# Designing a minibinder against an acyl-CoA thioesterase

The target is an acyl-CoA thioesterase from a Planctomycetota bacterium.

Target sequence: MVANDRTDLVALPMSHHHTTTRRVEFADTDMAGIVHFSRFFLWMEQAEHDFLESHGLTVVFEDEGFRHGFPRVGASCDYLAPARYRDILAISVILESVGKSSLKYIFRFHVNETPVAVGRLATCLCRLDDTGMHSIPLPGWMRSRLPDTAG

Starting binder: MDEELRRFVEELFEELKEAMKRGEIRLDPSNDDESIANEIIWQFGLHHNRRFGSKYSKEERKEARKELLRRVGEEFGLSEEQVERLLKKL

Predicted complex (target, then binder):
């Protein structure tokens, strides 16, 4: 168990912030003009990719002749208020924790000062070969590019 | 701002103080301006909307958020310069 190296000495949950925005388009909304709940999952994925790219990382890469990726192992979203056509939705990405093989994220969605949703993603670094997909520890070079965790 | 909103700001401030003591949020000088501003905006919006909905105008909410920041700054030792920068973000 490696929990003592990262979280036991850090008391505060939310120290890193990466923000991206998007405008709500007609295709994102339902008959009531409110963003369909499922769009938040696509936006979480896009924000995750933007966060990784801002730190010099990619969602997929090749290393030692093997393809690697970050498949999802969990995803959820709690909805607090509606977002509507033409709203500018701000998405804050918080790196909650970095495990041995995993990254866990919190996403805060808001329109101006109004909270709209809270999303969570958990991913795991995996290597793909002829026999399948295998989780592997995050290499040191990757860890060094990630910001300190929120907590 | 009216008495009810002023009381709400005081109550929210006390809740943030307790959250700081428990290590659930970080509003001290070691955190960066963007993170502090976003946390104040988020916490204010969450608790305000839950209690009041659309009762207060955008201007009234903005004034209340600034008052909350001033209390946070005094309590957690933010410098006058940092508070001035944060007031512009709220």
């Amino acid at each position: 168990m490696v929990a003592n190296d990262r979280t036991d000495l850090v008391a505060l949950p939310m120290s890193h912030h990466h923000t991206t925005t998007r405008r709500v388009e007609f295709a994102d909304t339902d008959m009531a003009g409110i963003v369909h709940f499922s769009r938040f999952f696509l936006w979480m994925e896009q924000a995750e990719h933007d966060f990784l790219e801002s730190h010099g990382l990619t969602v997929v890469f090749e290393d030692e002749g093997f393809r690697h990726g970050f498949p999802r192992v969990g995803a959820s979203c709690d909805y607090l208020a509606p977002a509507r056509y033409r709203d500018i939705l701000a998405i804050s990405v918080i790196l909650e924790s970095v495990g041995k093989s995993s990254l866990k994220y919190i996403f805060r969605f808001h329109v101006n000062e109004t909270p709209v949703a809270v999303g969570r993603l958990a991913t795991c670094l995996c290597r793909l070969d002829d026999t399948g997909m295998h989780s592997i520890p995050l290499p040191g070079w990757m860890r060094s590019r990630l910001p300190d965790t929120a907590g | 701002m009216d008495e009810e909103l002023r009381r709400f700001v005081e109550e929210l401030f006390e809740e943030l103080k307790e959250a700081m003591k428990r290590g659930e949020i970080r509003l001290d000088p070691s955190n960066d301006d963007e993170s502090i501003a976003n946390e104040i905006i988020w916490q204010f919006g969450l608790h305000h909307n839950r209690r009041f909905g659309s009762k207060y105008s955008k201007e009234e909410r903005k004034e209340a958020r600034k008052e909350l920041l001033r209390r946070v700054g005094e309590e957690f030792g933010l410098s006058e310069e940092q508070v001035e920068r944060l007031l512009k973000k709220l």

However plausible they look, all structures and binding effects here are computed predictions, not measurements.

## Helices 2 and 3 and the target's strands

The first candidate makes two binder mutations, I41R and R61S. Ile41 in helix 2 rests against the target's Glu113, with which Arg61 in helix 3 forms a salt bridge. The candidate ranks lower than the start and cannot be placed reliably on the target. Losing the charge pair may contribute.

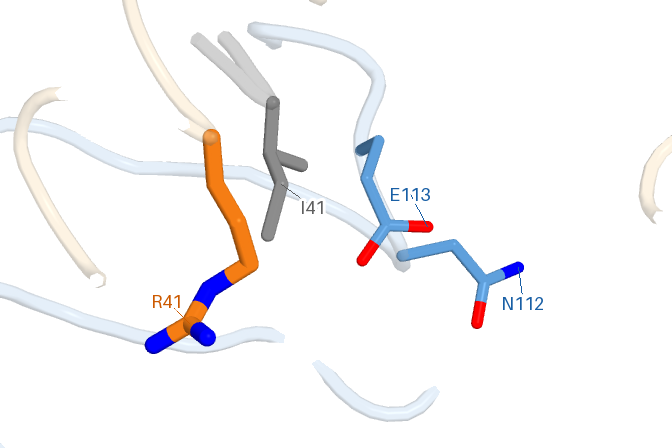
I41R near the target's Asn112 and Glu113, with the old side chain gray, the new one orange and target residues blue. Throughout, dashed lines are the polar contacts of just the one model drawn; some don't hold up in repeat predictions, and the text doesn't count them.

D32Q and W42V both alter helix 2. Asp32 grazes the target's Ser15, while Trp42 lies against target residues Leu80, Arg108, Pro115 and Val118. This pair is predicted to bind worse, with no dependable pose. Valine is probably too small to cover the same surface as an indole ring.

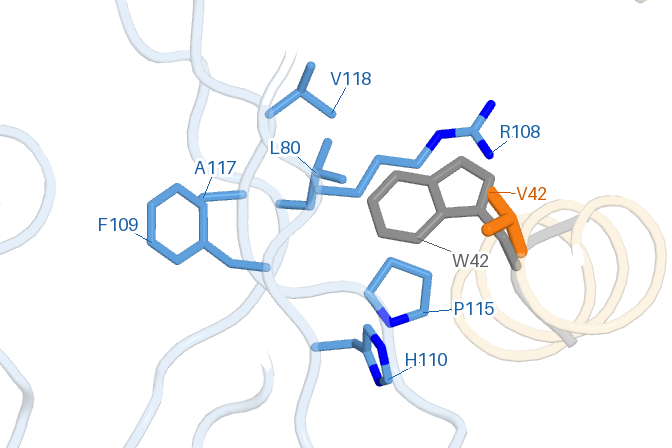
W42V, overlaid on the earlier pose, among target residues including Leu80, Arg108, Pro115 and Val118.

## The binder's loop and the helices beyond it

I25V comes with G45A. Ile25 in the loop brushes the target's Leu12 and Pro13, and Gly45 in helix 2 skims the target's Glu113 and Pro115. The candidate comes out far behind in the prediction, its placement uncertain. One possibility is that even a methyl group crowds position 45.

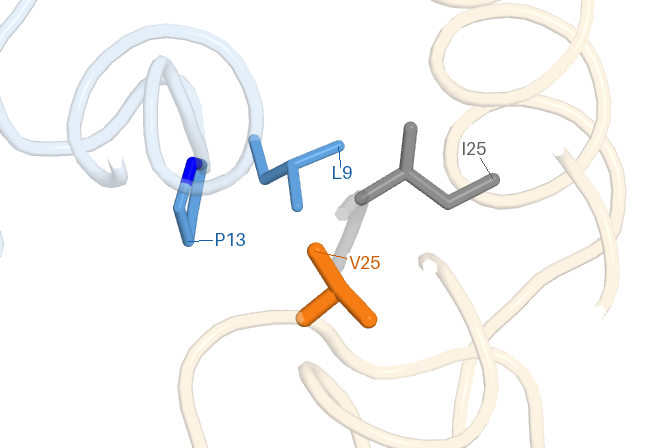
I25V near the target's Leu9 and Pro13.

Next, I25V is paired with E39D in helix 2, where Glu39 forms a salt bridge to the target's Arg108. This candidate ranks lower and has no clear binding mode. Aspartate keeps the charge but, being one carbon shorter, may reach its partner less well.

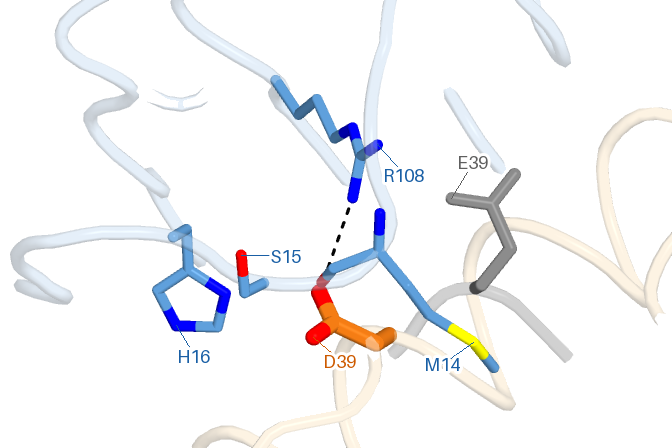
E39D beside the target's Met14, Ser15, His16 and Arg108.

R26L and R61Y replace the loop's Arg26, in faint contact with the target's Leu12, and Arg61, partner of the target's Glu113. Predicted binding is far worse, and no reliable pose emerges. Both Arg61 replacements remove a positive charge, suggesting that the salt bridge matters, though neither is tested alone.

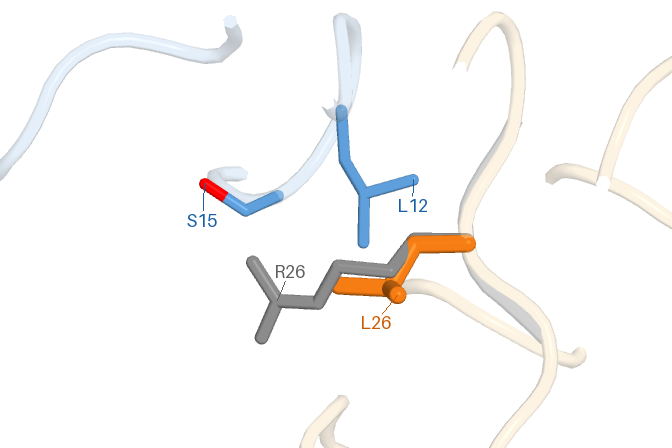
R26L, overlaid on the earlier pose, near the target's Leu12 and Ser15.

## Helices 1 and 2

Still working from the start, the next candidate combines E15Y, I25V and L46V. Glu15 in helix 1 has no lasting target contact, Ile25 brushes the target's Leu12 and Pro13, and Leu46 in helix 2 just reaches the target's Leu80 and Pro115. It comes out ahead in the prediction, and all three mutations enter the running best.

Tyr15 now lies against the target's Met1 and hydrogen-bonds to its Asp8. Val46 meets target Asp8 and Pro115, while Val25 stays peripheral. The binder's His47 also gains a hydrogen bond to target Asp8. Tyrosine plausibly suits this acidic neighbor better than glutamate does, but the credit cannot be divided.

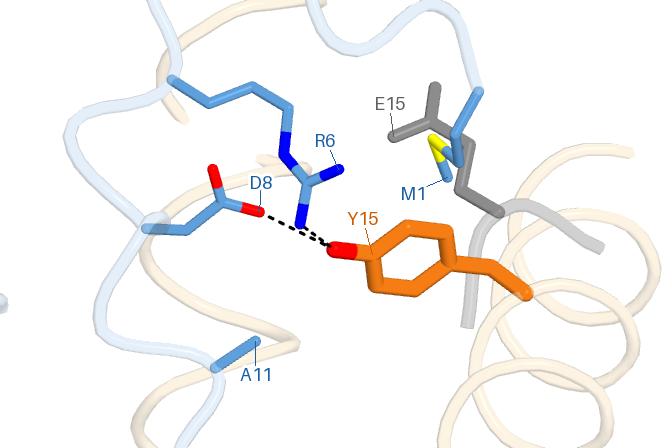
E15Y among the target's Met1, Arg6, Asp8 and Ala11.

F8V, G23I and W42L follow. Phe8 in helix 1 touches the target's Met1, the loop's Gly23 has no steady partner, and Trp42 covers the patch around target Pro115. The candidate ranks far lower than the running best, without a trustworthy pose. Leucine, like valine, may be a poor substitute for a broad ring.

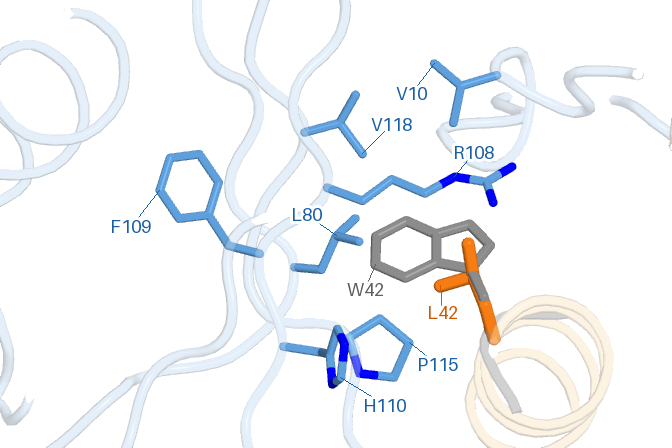
W42L, overlaid on the earlier pose, among target residues including Val10, Leu80, Arg108 and Pro115.

E34T and Q43T put threonines into helix 2. Glu34 has only light contact with the target's Thr19, as does Gln43 with target Asp8 and Arg108. The result is predicted to bind far better and becomes the running best.

The binder shifts. Thr34 settles against target Thr19, Thr43 grazes target Pro13, and the binder's Tyr15 and Leu16 close onto that proline. Binder Glu39 loses its salt bridge, and His47 its bond to target Asp8. Shorter side chains may allow a snugger fit that outweighs these losses.

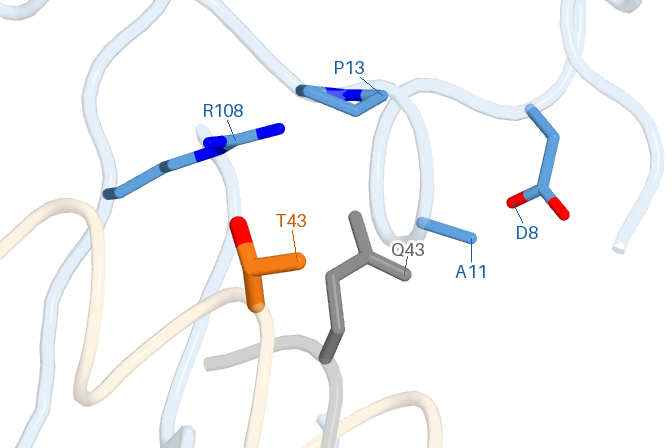
Q43T near the target's Asp8, Ala11, Pro13 and Arg108.

The next candidate carries L12M, I41D and W42F. Binder Leu12 in helix 1 has no stable contact, and Ile41 meets the target's His110 and Glu113. Trp42 covers its patch and now hydrogen-bonds to the backbone of target Val10. In the prediction the candidate falls far behind, with no settled pose. Phenylalanine cannot donate that bond, and aspartate may repel the target's Glu113.

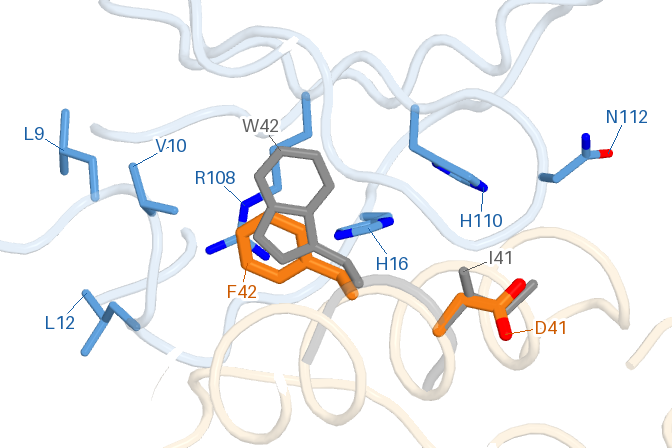
W42F and I41D, overlaid on the earlier pose, near target residues including Val10, Arg108, His110 and Asn112.

Y15E and N38A replace Tyr15, which lies against the target's Val2 and Pro13, and Asn38 of helix 2, which contacts and hydrogen-bonds to target His110. The pair ranks far lower and docks uncertainly. Losing the aromatic packing, the hydrogen bond or both could explain this.

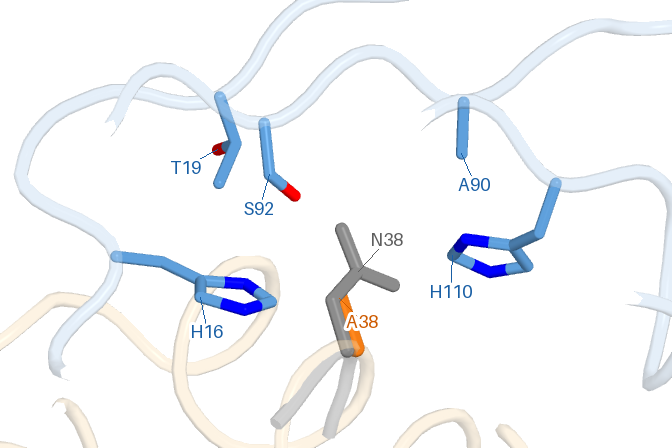
N38A, overlaid on the earlier pose, near target residues including His16, Thr19 and His110.

## Where helix 1 meets the loop

L12Q, R22E and R26M come together. Binder Leu12 lacks a steady partner, Arg22 in helix 1 sits near the target's similarly charged Arg6, and Arg26 skims target Ser15. The candidate is predicted to bind far worse.

Neither Gln12 nor Glu22 engages the target, and Met26 remains marginal. Elsewhere, binder His47 loses a hydrogen bond to the backbone of target Ala11, and binder Arg65 its salt bridge to target Glu113. Reversing the charge creates no new pair, and the local contacts do not explain these losses.

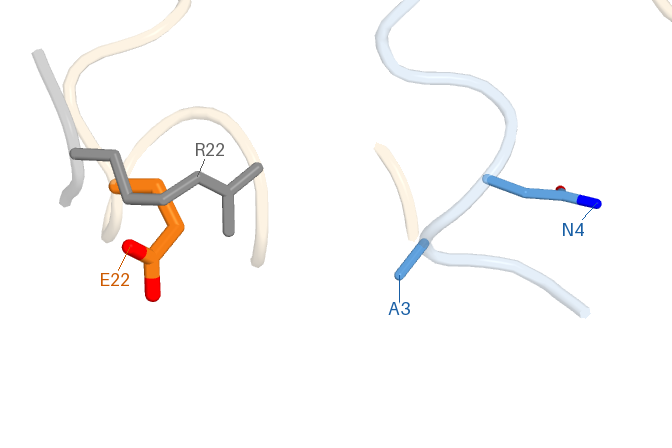
R22E near the target's Ala3 and Asn4.

R22W and G23E change the same arginine and its neighbor Gly23, which now grazes the target's Ala150. This candidate ranks far lower, with no credible placement. The contacts offer little explanation, although the loop may need glycine's flexibility.

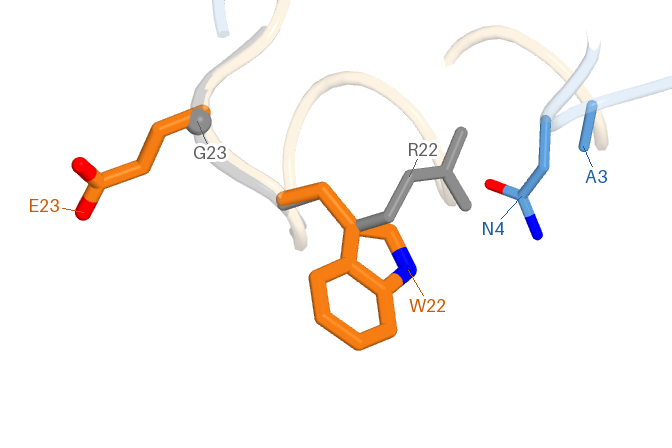
R22W and G23E, overlaid on the earlier pose, near the target's Ala3 and Asn4.

## Along the target's N-terminal segment

L16I and E39V alter Leu16 in helix 1, which rests on the target's Pro13, and Glu39, which lies along target Ser15 and His16 and hydrogen-bonds to the latter's backbone. The prediction puts the pair far behind and leaves its pose unresolved. Valine cannot keep that bond, and both β-branched replacements may strain their helices.

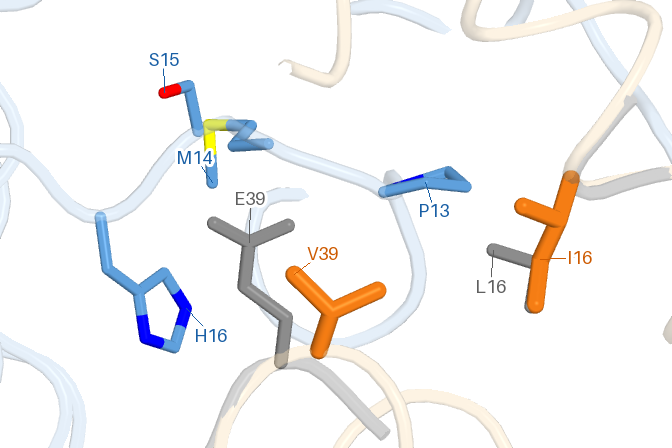
E39V and L16I, overlaid on the earlier pose, beside the target's Pro13 through His16.

D32L and E74K change Asp32, now just within reach of the target's Thr19, and Glu74 in helix 3, which has no lasting contact. The candidate ranks higher, and both mutations are carried forward.

Neither new side chain holds onto the target. However, binder Thr34 gains packing with target His16 and His18 and a hydrogen bond to target Thr19, while Glu39 gives up its contacts with target Ser15 and the His16 backbone. The benefit is presumably indirect, perhaps through altered charge or helix seating.

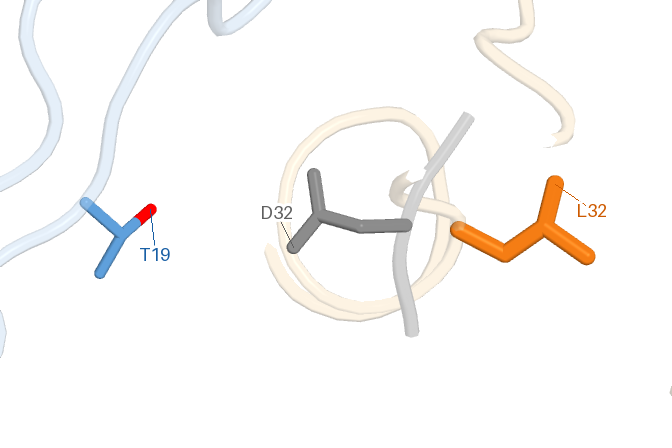
D32L near the target's Thr19.

E11F, Y15D and T34Q are next. Glu11 in helix 1 hydrogen-bonds to the backbone of target Met1, and Tyr15 touches target Val2, Asn4 and Pro13. Thr34 nestles along target His16 through Thr19. Binding is predicted to be far worse, with no reliable pose. Both acidic replacements of Tyr15 accompany large drops, which suggests that its ring is useful without isolating its effect.

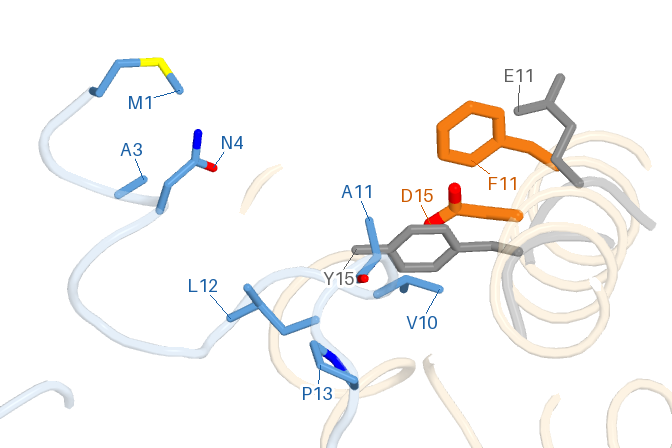
Y15D and E11F near target residues including Met1, Asn4 and Pro13.

V25L and S35T each add a carbon. The loop's Val25 fits against the target's Pro13 and Met14, and Ser35 in helix 2 brushes target His16. The candidate comes out far behind in the prediction and cannot be positioned with confidence. There may be little spare room at one or both sites.

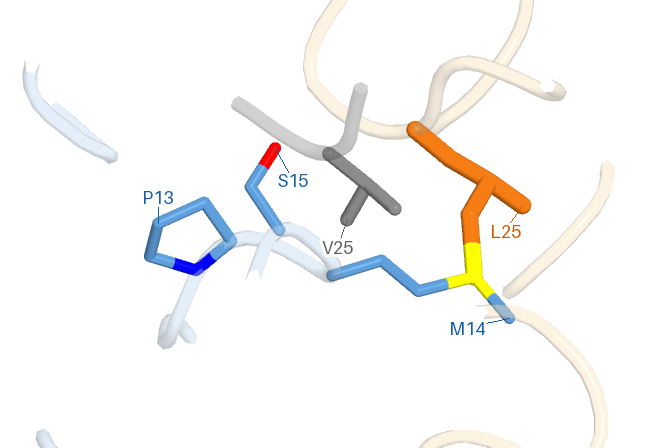
V25L beside the target's Pro13, Met14 and Ser15.

E24I, R50G and R51Y replace three charged residues. The loop's Glu24 pairs with target Arg6 and hydrogen-bonds through its backbone to target Ser15. In helix 2, Arg50 pairs with target Asp8, and Arg51 grazes target Met1. The candidate ranks far lower, its pose uncertain. Lost salt bridges are a likely cause, and glycine may also loosen the helix.

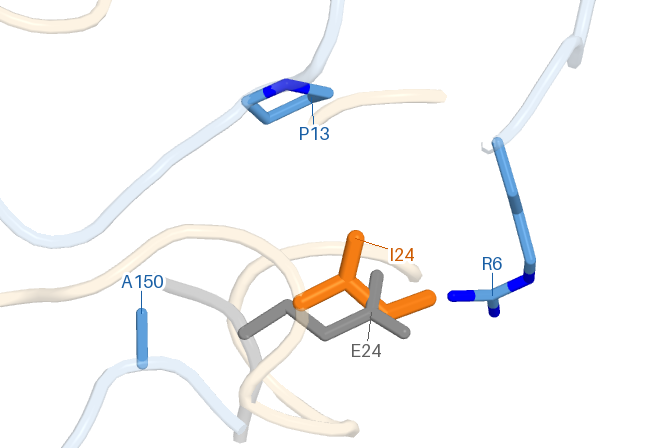
E24I, overlaid on the earlier pose, near the target's Arg6, Pro13 and Ala150.

## The whole interface

The best design overall carries E15Y, I25V, D32L, E34T, Q43T, L46V and E74K. It is predicted to bind far better than the start, with a confidently modelled interface.

Final binder: MDEELRRFVEELFEYLKEAMKRGEVRLDPSNLDTSIANEIIWTFGVHHNRRFGSKYSKEERKEARKELLRRVGKEFGLSEEQVERLLKKL

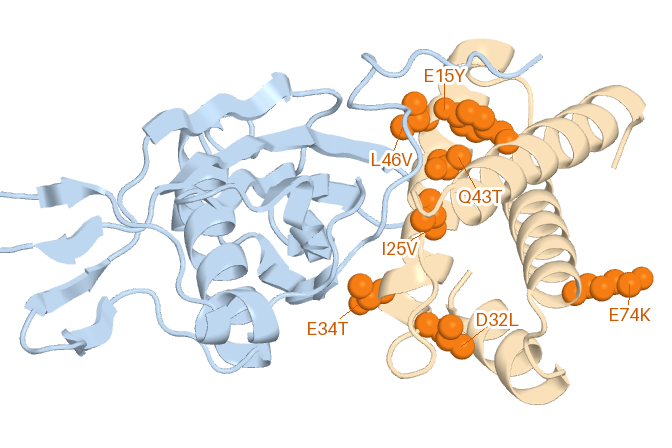
The final complex, with the target pale blue, the binder pale orange and side chains that differ from the start as orange spheres.

The predictions favor a binder centered on helix 2. Tryptophan at 42 covers the target's Leu80, Arg108, Pro115 and Val118 and bonds to its Val10 backbone. Compact Thr34 and polar Asn38 hydrogen-bond to target Thr19, with modest side chains at binder positions 43 and 46. Around the target's Pro13, the favored arrangement is an aromatic Tyr15 with nonpolar Leu16 and Val25.

The favored charges are complementary. In the final model, binder Glu24 and Glu39 pair with target Arg6 and Arg108, binder Arg50 with target Asp8, and binder Arg61 and Arg65 with target Glu113.

The predictions disfavor candidates that shrink the binder's Trp42 or Glu39, put acids at 15 or 41, replace Arg22 or Gly23, or strip the charge from 24, 50 or 61. Because every candidate combines mutations, each of these single-position preferences remains an inference.